A helical surface that mixes exposed hydrocarbon with positive charge poses two chemical problems at once. A binder has to cover leucines, valines and alanines with side chains of suitable shape, while also accommodating the arginines and lysines among them. The target here, a histone from a Chloroflexota bacterium, presented such a surface to an 83-residue minibinder. All structures and binding changes described below were predicted by computation, not observed in experiments.

Target sequence: MSESTNELRKAARAAAKDVRKLADRHLPELRKSTKAIIDKDLPRVRATVRKELPKAIEAVREELPKAVEAFKKELRRRKGR

Starting binder sequence: SSEIEKAINKLINIELKLQNELKDIVKGEDFSKKVRKRFEKQLKKAKKKLKAAKKASPAEKLDLLDQAIDIYANLIEAIADNV

Predicted structure:
Amino acid sequence: MSESTNELRKAARAAAKDVRKLADRHLPELRKSTKAIIDKDLPRVRATVRKELPKAIEAVREELPKAVEAFKKELRRRKGR
Amino acid sequence: SSEIEKAINKLINIELKLQNELKDIVKGEDFSKKVRKRFEKQLKKAKKKLKAAKKASPAEKLDLLDQAIDIYANLIEAIADNV
């Protein structure tokens, strides 16, 4: 197994780990917010969700492409591009 | 509430962008016909989950998004194993 192939697989494992980590970090928060609204649609709960929800979405929007881009860069490097 | 649903719908769109990026990689890499077909089938499966998520309840949307993420993470590793 070549050194280039080993580096690509390392980058892929890191990317896969980062993708899963983003889900593990943010999906439980969304599930909790969803249940809270369904169970007790109160103004205070609604205000908290409105304040915190954009933060979680923005974090995923920013970080998900970075995880994939590192993998894509290694693919291009392997091809000499 | 509509706020929660709108936020989860934004997450669906973020995952659709990941779908498109992986589709481009699968299309652009010189895989064997059998391997390419396998990866395309996985992308189709994940996209079906994202499409179903658009119509689902908020809780079910989140489950489908989690399932699609698992497919994408596994696909990234599988792509690296086959280039």

The binder's first helix lay mainly along the target from Arg50 to Leu75, and its third mainly along the stretch from Leu8 to Arg31. Each variant was made from the best design so far, the current lead, which was initially the starting binder.

The first edit was E3Q. The binder's Glu3, early in helix 1, rested against the target's Arg50 and formed a salt bridge with it. Benchmarked against the current lead, the variant ranked lower for predicted binding. Gln3 made no lasting target contact. Glutamine has nearly the shape of glutamate without its charge, so the lost attraction to Arg50 was the likely cost.

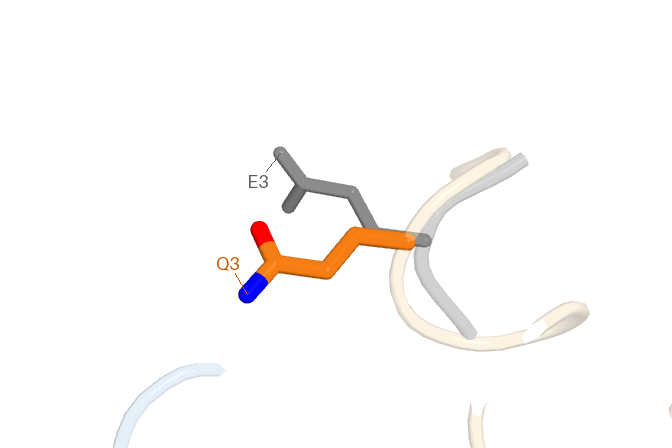
E3Q with the old binder overlaid on the new pose, the old side chain gray and the new one orange; target residues, blue in close-ups, are too distant to appear here. Here and below, any dashes link polar atoms that lie close in one sampled model; a bond that most other predictions lack is treated as absent in the text.

The next variant paired E3Q with E29P, replacing both the partner of Arg50 and a binder loop glutamate that bridged to the target's Lys79. Its binding was predicted to be far weaker than the current lead's, and no reliable bound arrangement emerged. Since E3Q alone had been less damaging, proline probably added to the harm, by removing another charge pair or constraining the loop.

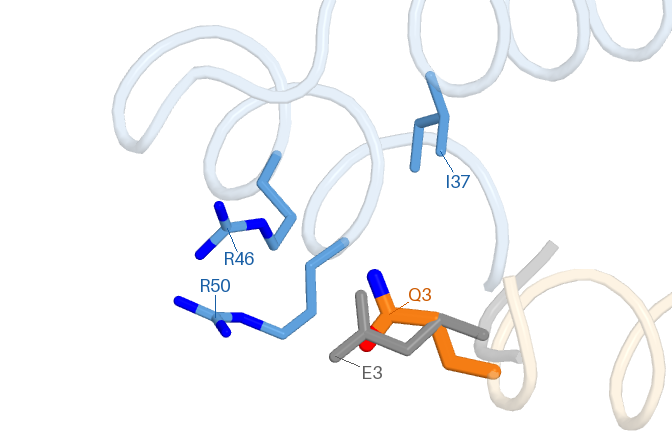
E3Q beside the target's Ile37, Arg46 and Arg50.

A7F and I76R came together. The binder's Ala7, in helix 1, touched the target's Leu53, while Ile76, in helix 3, sat against the target's Ala12 and Phe71. Given these edits, predicted binding dropped steeply, and the binder could not be placed with confidence. A bulky ring might have crowded Leu53, or a charge might have been unwelcome beside Phe71, but the effects could not be separated.

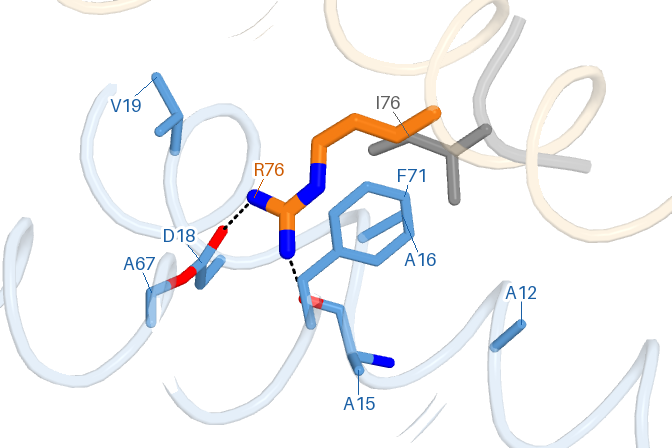
I76R among the target's Ala12, Ala15, Ala16, Val19 and Phe71.

I76S changed only the binder's isoleucine between Ala12 and Phe71. Against the current lead, this variant ranked far lower for predicted binding, and its pose was uncertain. Small, polar serine would presumably have left a hydrophobic patch poorly covered.

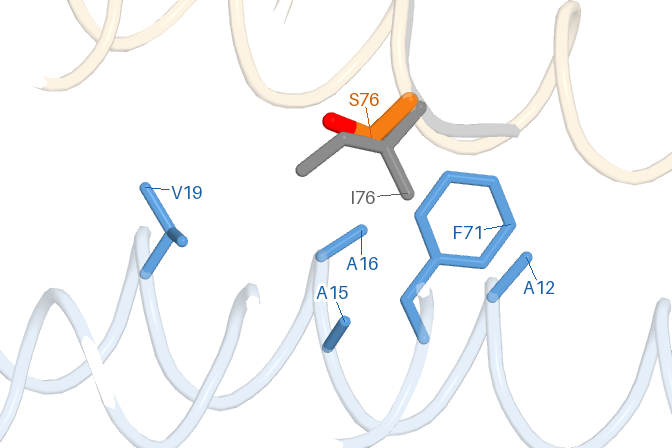
I76S overlaid on the earlier design's pose, with the target's Ala12, Ala16, Val19 and Phe71.

I76M offered the same target residues, Ala12 and Phe71, a flexible nonpolar chain in place of the branched isoleucine. Binding was computed to be much weaker than that of the current lead, again without a trustworthy pose. Hydrophobicity alone was evidently insufficient. Taken with the serine and arginine variants, this suggested a need for isoleucine's compact shape as well.

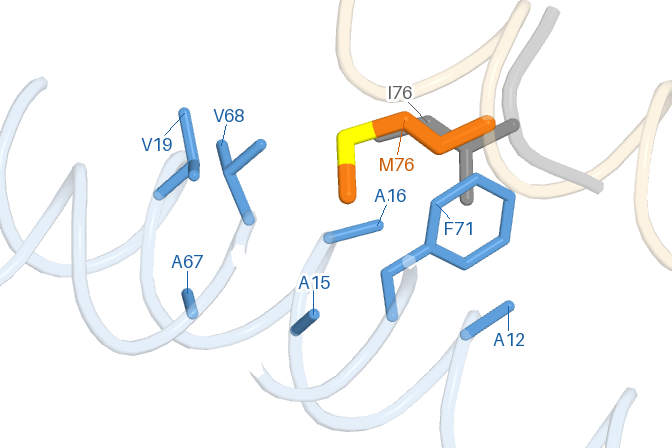
I76M near the target's Ala12, Ala16, Val19, Val68 and Phe71.

One helical turn further along the binder, I79D replaced another isoleucine touching the target's Phe71. With this edit, predicted binding fell sharply, and no dependable complex was obtained. Aspartate may look attractive for a basic target, but its immediate neighbor would have been an aromatic ring, where shedding water from a carboxylate probably brought little in return.

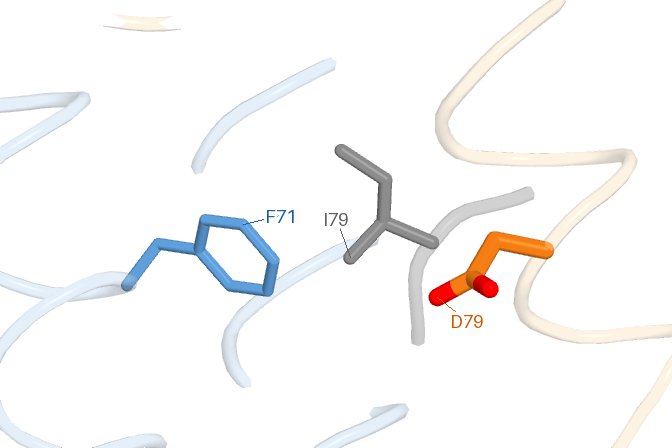
I79D overlaid on the earlier design's pose, beside the target's Phe71.

E21P and A73T were then combined. The binder's Glu21, in helix 1, only grazed the target's Val68, and Ala73, in helix 3, lay against the target's Ala16 and Arg20. The variant ranked far below the current lead for predicted binding, with its placement unresolved. Proline lacks the backbone NH needed for helical hydrogen bonding, which made it a suspect, although this pair alone could not assign the blame.

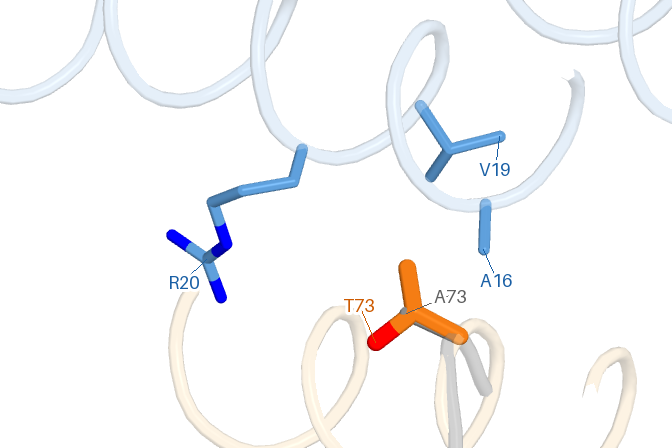
A73T beside the target's Ala16, Val19 and Arg20.

A7R put arginine where the binder's small Ala7 met the target's Leu53. Its computed binding was far weaker than the current lead's, and no convincing pose was found. A long cationic side chain may have been hard to fit beside Leu53, or repelled by the positively charged target.

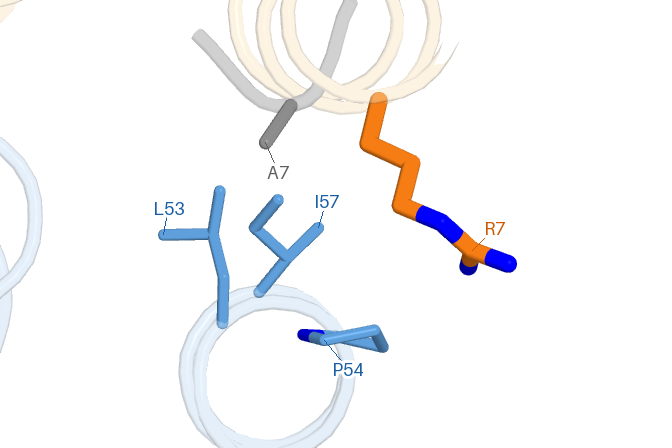
A7R near the target's Leu53, Pro54 and Ile57.

E3K reversed the charge of the binder glutamate paired with the target's Arg50. Predicted binding dropped a long way, and the binder's position became uncertain. Whereas glutamine had merely removed an attraction, lysine probably added repulsion, which would account for the larger penalty.

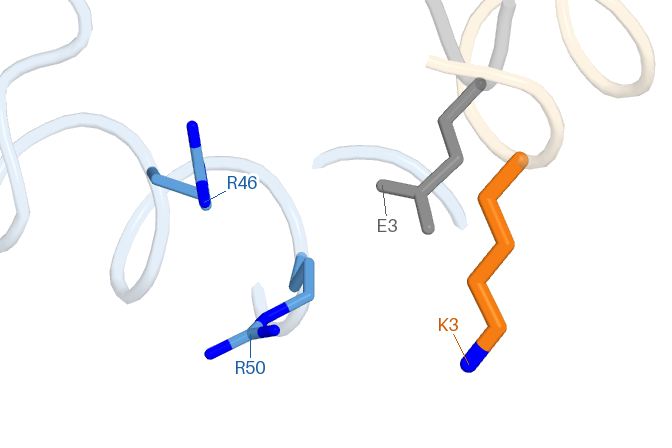
E3K beside the target's Arg46 and Arg50.

The following variant carried A7E and L62I. The binder's Ala7 touched the target's Leu53, and Leu62, early in helix 3, leaned on the target's Leu30 and Arg31. Benchmarked against the current lead, it ranked higher for predicted binding and took its place, so both edits were carried forward. Glu7 kept Leu53 and reached the target's Pro54, while Ile62 added the target's Leu27 to the leucine's former contacts. Broader packing was a plausible reason, and the acid may have suited the target's overall charge, though it formed no salt bridge. Neither edit could be credited individually.

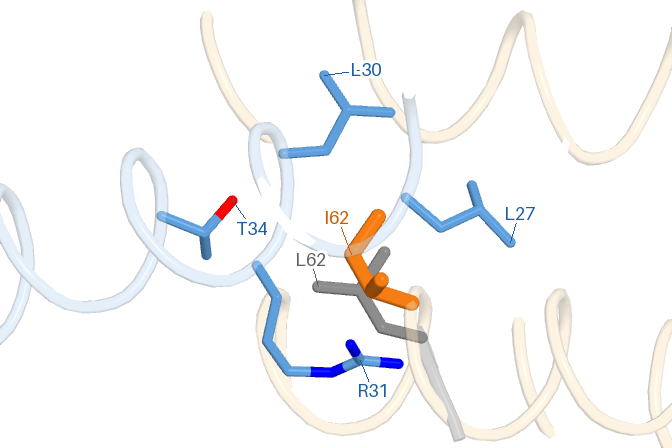
L62I among the target's Leu27, Leu30, Arg31 and Thr34.

S1N altered the binder's first residue, a serine that only brushed the target's Arg46 and Arg50. Binding was predicted to be on par with that of the current lead, which was retained. Asn1 made similarly faint contact, now with the target's Ile37 and Arg46. Exchanging small polar residues at a loose chain end apparently mattered little.

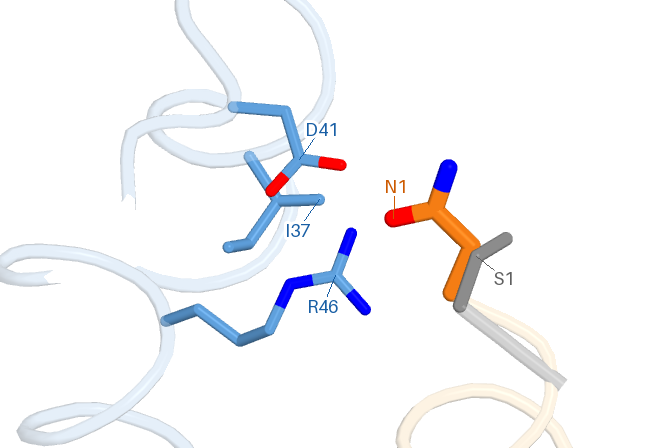
S1N near the target's Ile37, Asp41 and Arg46.

E29M replaced the binder loop glutamate that paired with the target's Lys79. Given this edit, computed binding fell steeply. Met29 settled against the target's Leu75 instead, and elsewhere the binder's Asp81 lost its salt bridge and backbone hydrogen bond to the target's Arg9. The new nonpolar contact seemingly could not repay these losses. Together with the E29P variant, this pointed to the value of an acid here.

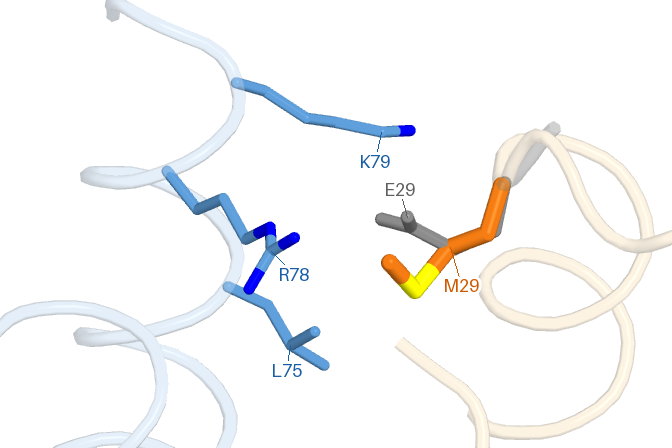
E29M with the target's Leu75, Arg78 and Lys79.

A73T was next tried alone. In the current lead, the binder's Ala73 touched the target's Ala16, Val19 and Arg20. The variant ranked higher for predicted binding and became the current lead, carrying A7E and L62I with it. Thr73 stayed against Ala16 and Val19 but released Arg20. That arginine gave up the binder's Asn74 and Glu77 and gained a salt bridge to its Asp66, while Glu77 picked up the target's Arg13. Threonine may have filled the space more snugly or favored this new charge pairing. The result also implicated proline in the earlier E21P and A73T variant, although the background had since changed.

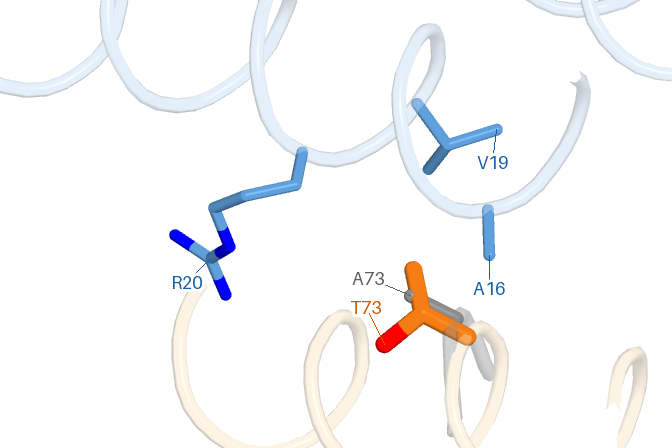
A73T against the target's Ala16 and Val19, with Arg20 nearby.

I14V and E77S shortened a side chain on each contacting helix. The binder's Ile14 lay against the target's Val60, Arg61 and Leu64, and Glu77 against the target's Arg13 and Ala16. This variant's binding was predicted to be weaker than the current lead's. Val14 no longer reached Val60, Ser77 merely skimmed Ala16, and the binder's Lys10 came close to the like-charged Arg61. Thinner packing and added repulsion could both have contributed, and neither edit was tested alone.

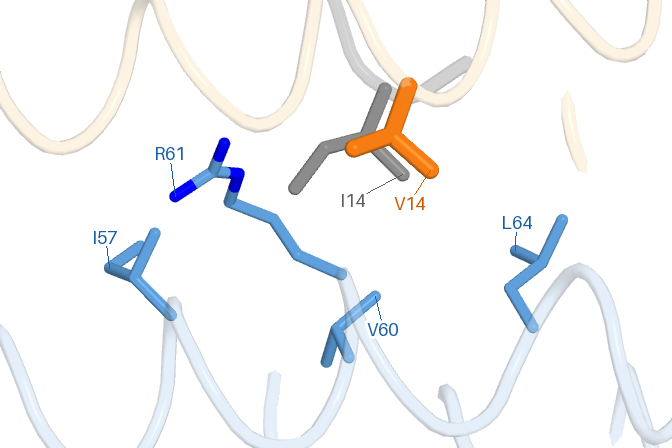
I14V with the target's Ile57, Val60, Arg61 and Leu64.

E3T and I4V changed adjacent residues in helix 1. The binder's Glu3 bridged to the target's Arg50, and Ile4 nestled among the target's Ile37, Val49 and Leu53. With both edits, predicted binding stayed about level, and the current lead was kept. Thr3 rested against Arg50 without a salt bridge, and Val4 touched the target's Thr34 and Leu53. The charge pair was therefore dispensable in this setting, perhaps because threonine stayed in contact where glutamine had not, or because valine compensated.

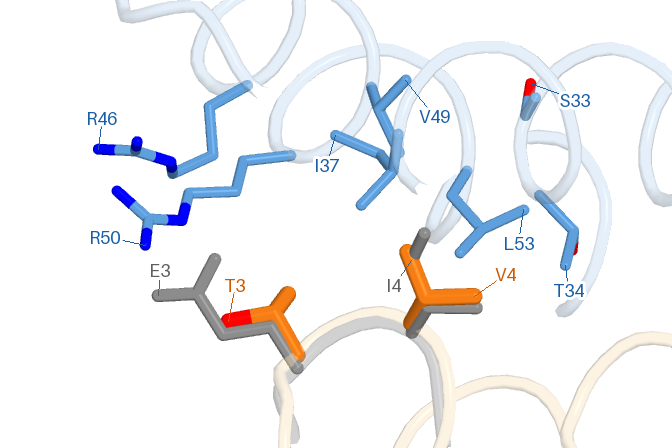
E3T and I4V near the target's Thr34, Ile37, Val49, Arg50 and Leu53.

E3K was then applied to the current lead, whose Glu3 still paired with the target's Arg50. The variant ranked lower for predicted binding. Lys3 found no stable target partner, consistent with repulsion from Arg50. The penalty was milder than in the starting binder, possibly because the improved interface could better absorb a local mismatch.

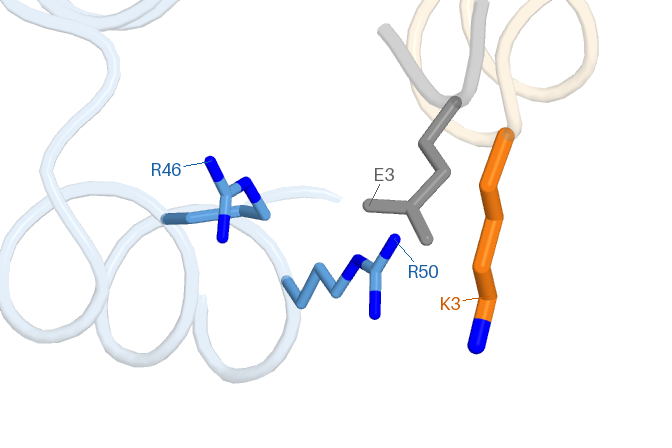
E3K near the target's Arg46 and Arg50.

L18K replaced a binder leucine in helix 1 that lay against the target's Leu64. Binding was computed to be far weaker than that of the current lead, and the complex could not be modelled reliably. Lysine probably disrupted the leucine-to-leucine contact while bringing positive charge to an already basic surface.

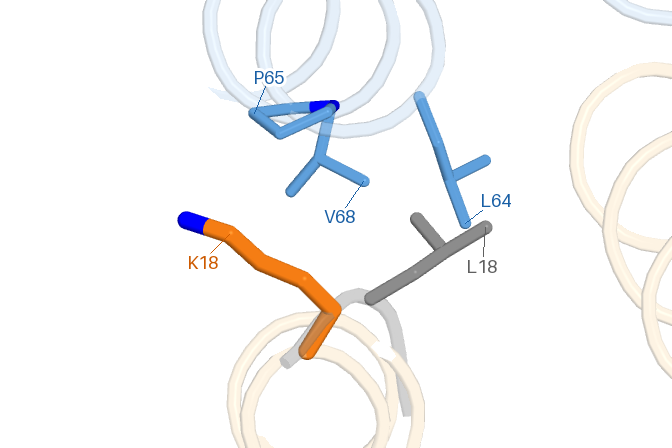
L18K beside the target's Leu64, Pro65 and Val68.

I62F enlarged the binder residue touching the target's Leu27, Leu30 and Arg31. Given the aromatic ring, predicted binding held roughly level, and Ile62 stayed in the current lead. Phe62 traded Leu27 for the target's Thr34. Some packing appeared elsewhere, including the binder's Ile8 against Thr34, but the binder's Asp66 lost its salt bridge to Arg31. Gains and losses appeared to cancel.

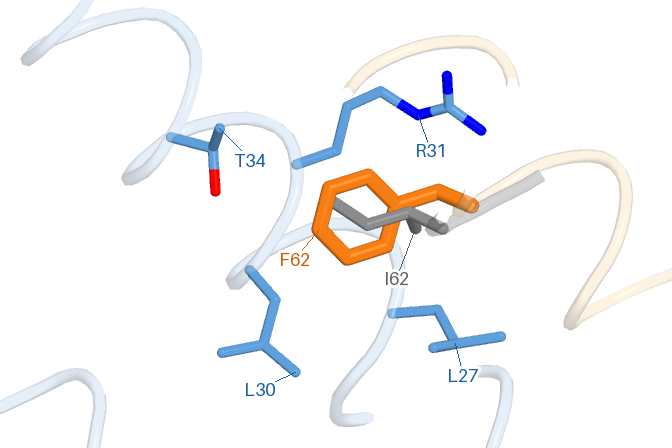
I62F among the target's Leu27, Leu30, Arg31 and Thr34.

A59R and D66P both lay in helix 3. The binder's Ala59 had only glancing contact with the target's Thr34, whereas Asp66 bridged to the target's Arg20 and Arg31 and touched its Leu27. Benchmarked against the current lead, the variant ranked far lower for predicted binding. Arg59 reached the target's Ile38 and formed a salt bridge with its Asp39. Pro66 kept Leu27 but neither arginine, and the binder's Asp70 also lost its bridge to Arg20. The missing charge pairs and a proline within the helix probably outweighed the gains, although neither edit was isolated.

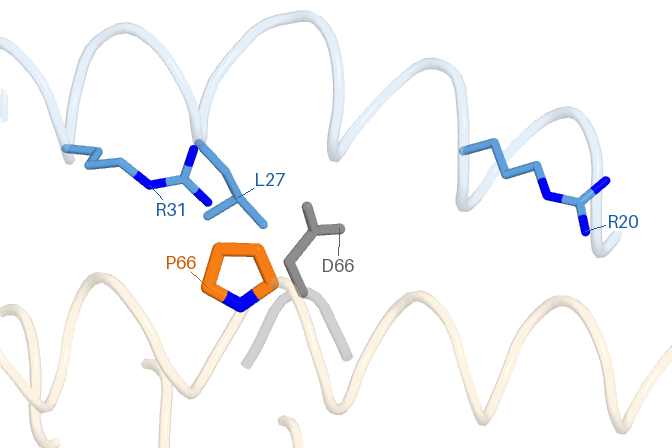
D66P with the target's Arg20, Leu27 and Arg31.

The best design overall carried A7E, L62I and A73T. It ranked far above the starting binder for predicted binding, and its interface was modelled with confidence.

Final binder sequence: SSEIEKEINKLINIELKLQNELKDIVKGEDFSKKVRKRFEKQLKKAKKKLKAAKKASPAEKIDLLDQAIDIYTNLIEAIADNV

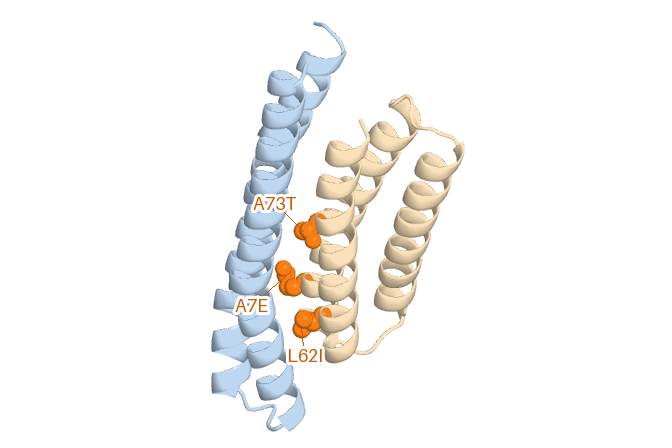
The final complex, with the target pale blue, the binder pale orange and the side chains that differ from the start shown as orange spheres.

For this target, the predictions favored well-fitted hydrophobic side chains along both contacting helices. The binder's Ile76, against the target's Ala12 and Phe71, accepted none of the replacements tried, and charges were poorly tolerated in place of the binder's Ile79 and Leu18. Ile14 was best left long enough to reach the target's Val60, though that evidence came from a paired edit. Binder position 62 accommodated leucine, isoleucine or phenylalanine, and position 73 preferred threonine to alanine beside the target's Ala16 and Val19.

Around that packing, the predictions favored acids facing the target's basic residues: Glu29 at Lys79, Asp66 between Arg20 and Arg31, and Glu3 at Arg50, where threonine also served when accompanied by Val4. Glutamate at binder position 7 was favored in combination with Ile62. The changes to avoid were positive charge at binder positions 3, 7 and 18, charged or small polar residues against the target's Phe71, loss of the acid at position 29 and, more tentatively, proline within the contacting helices.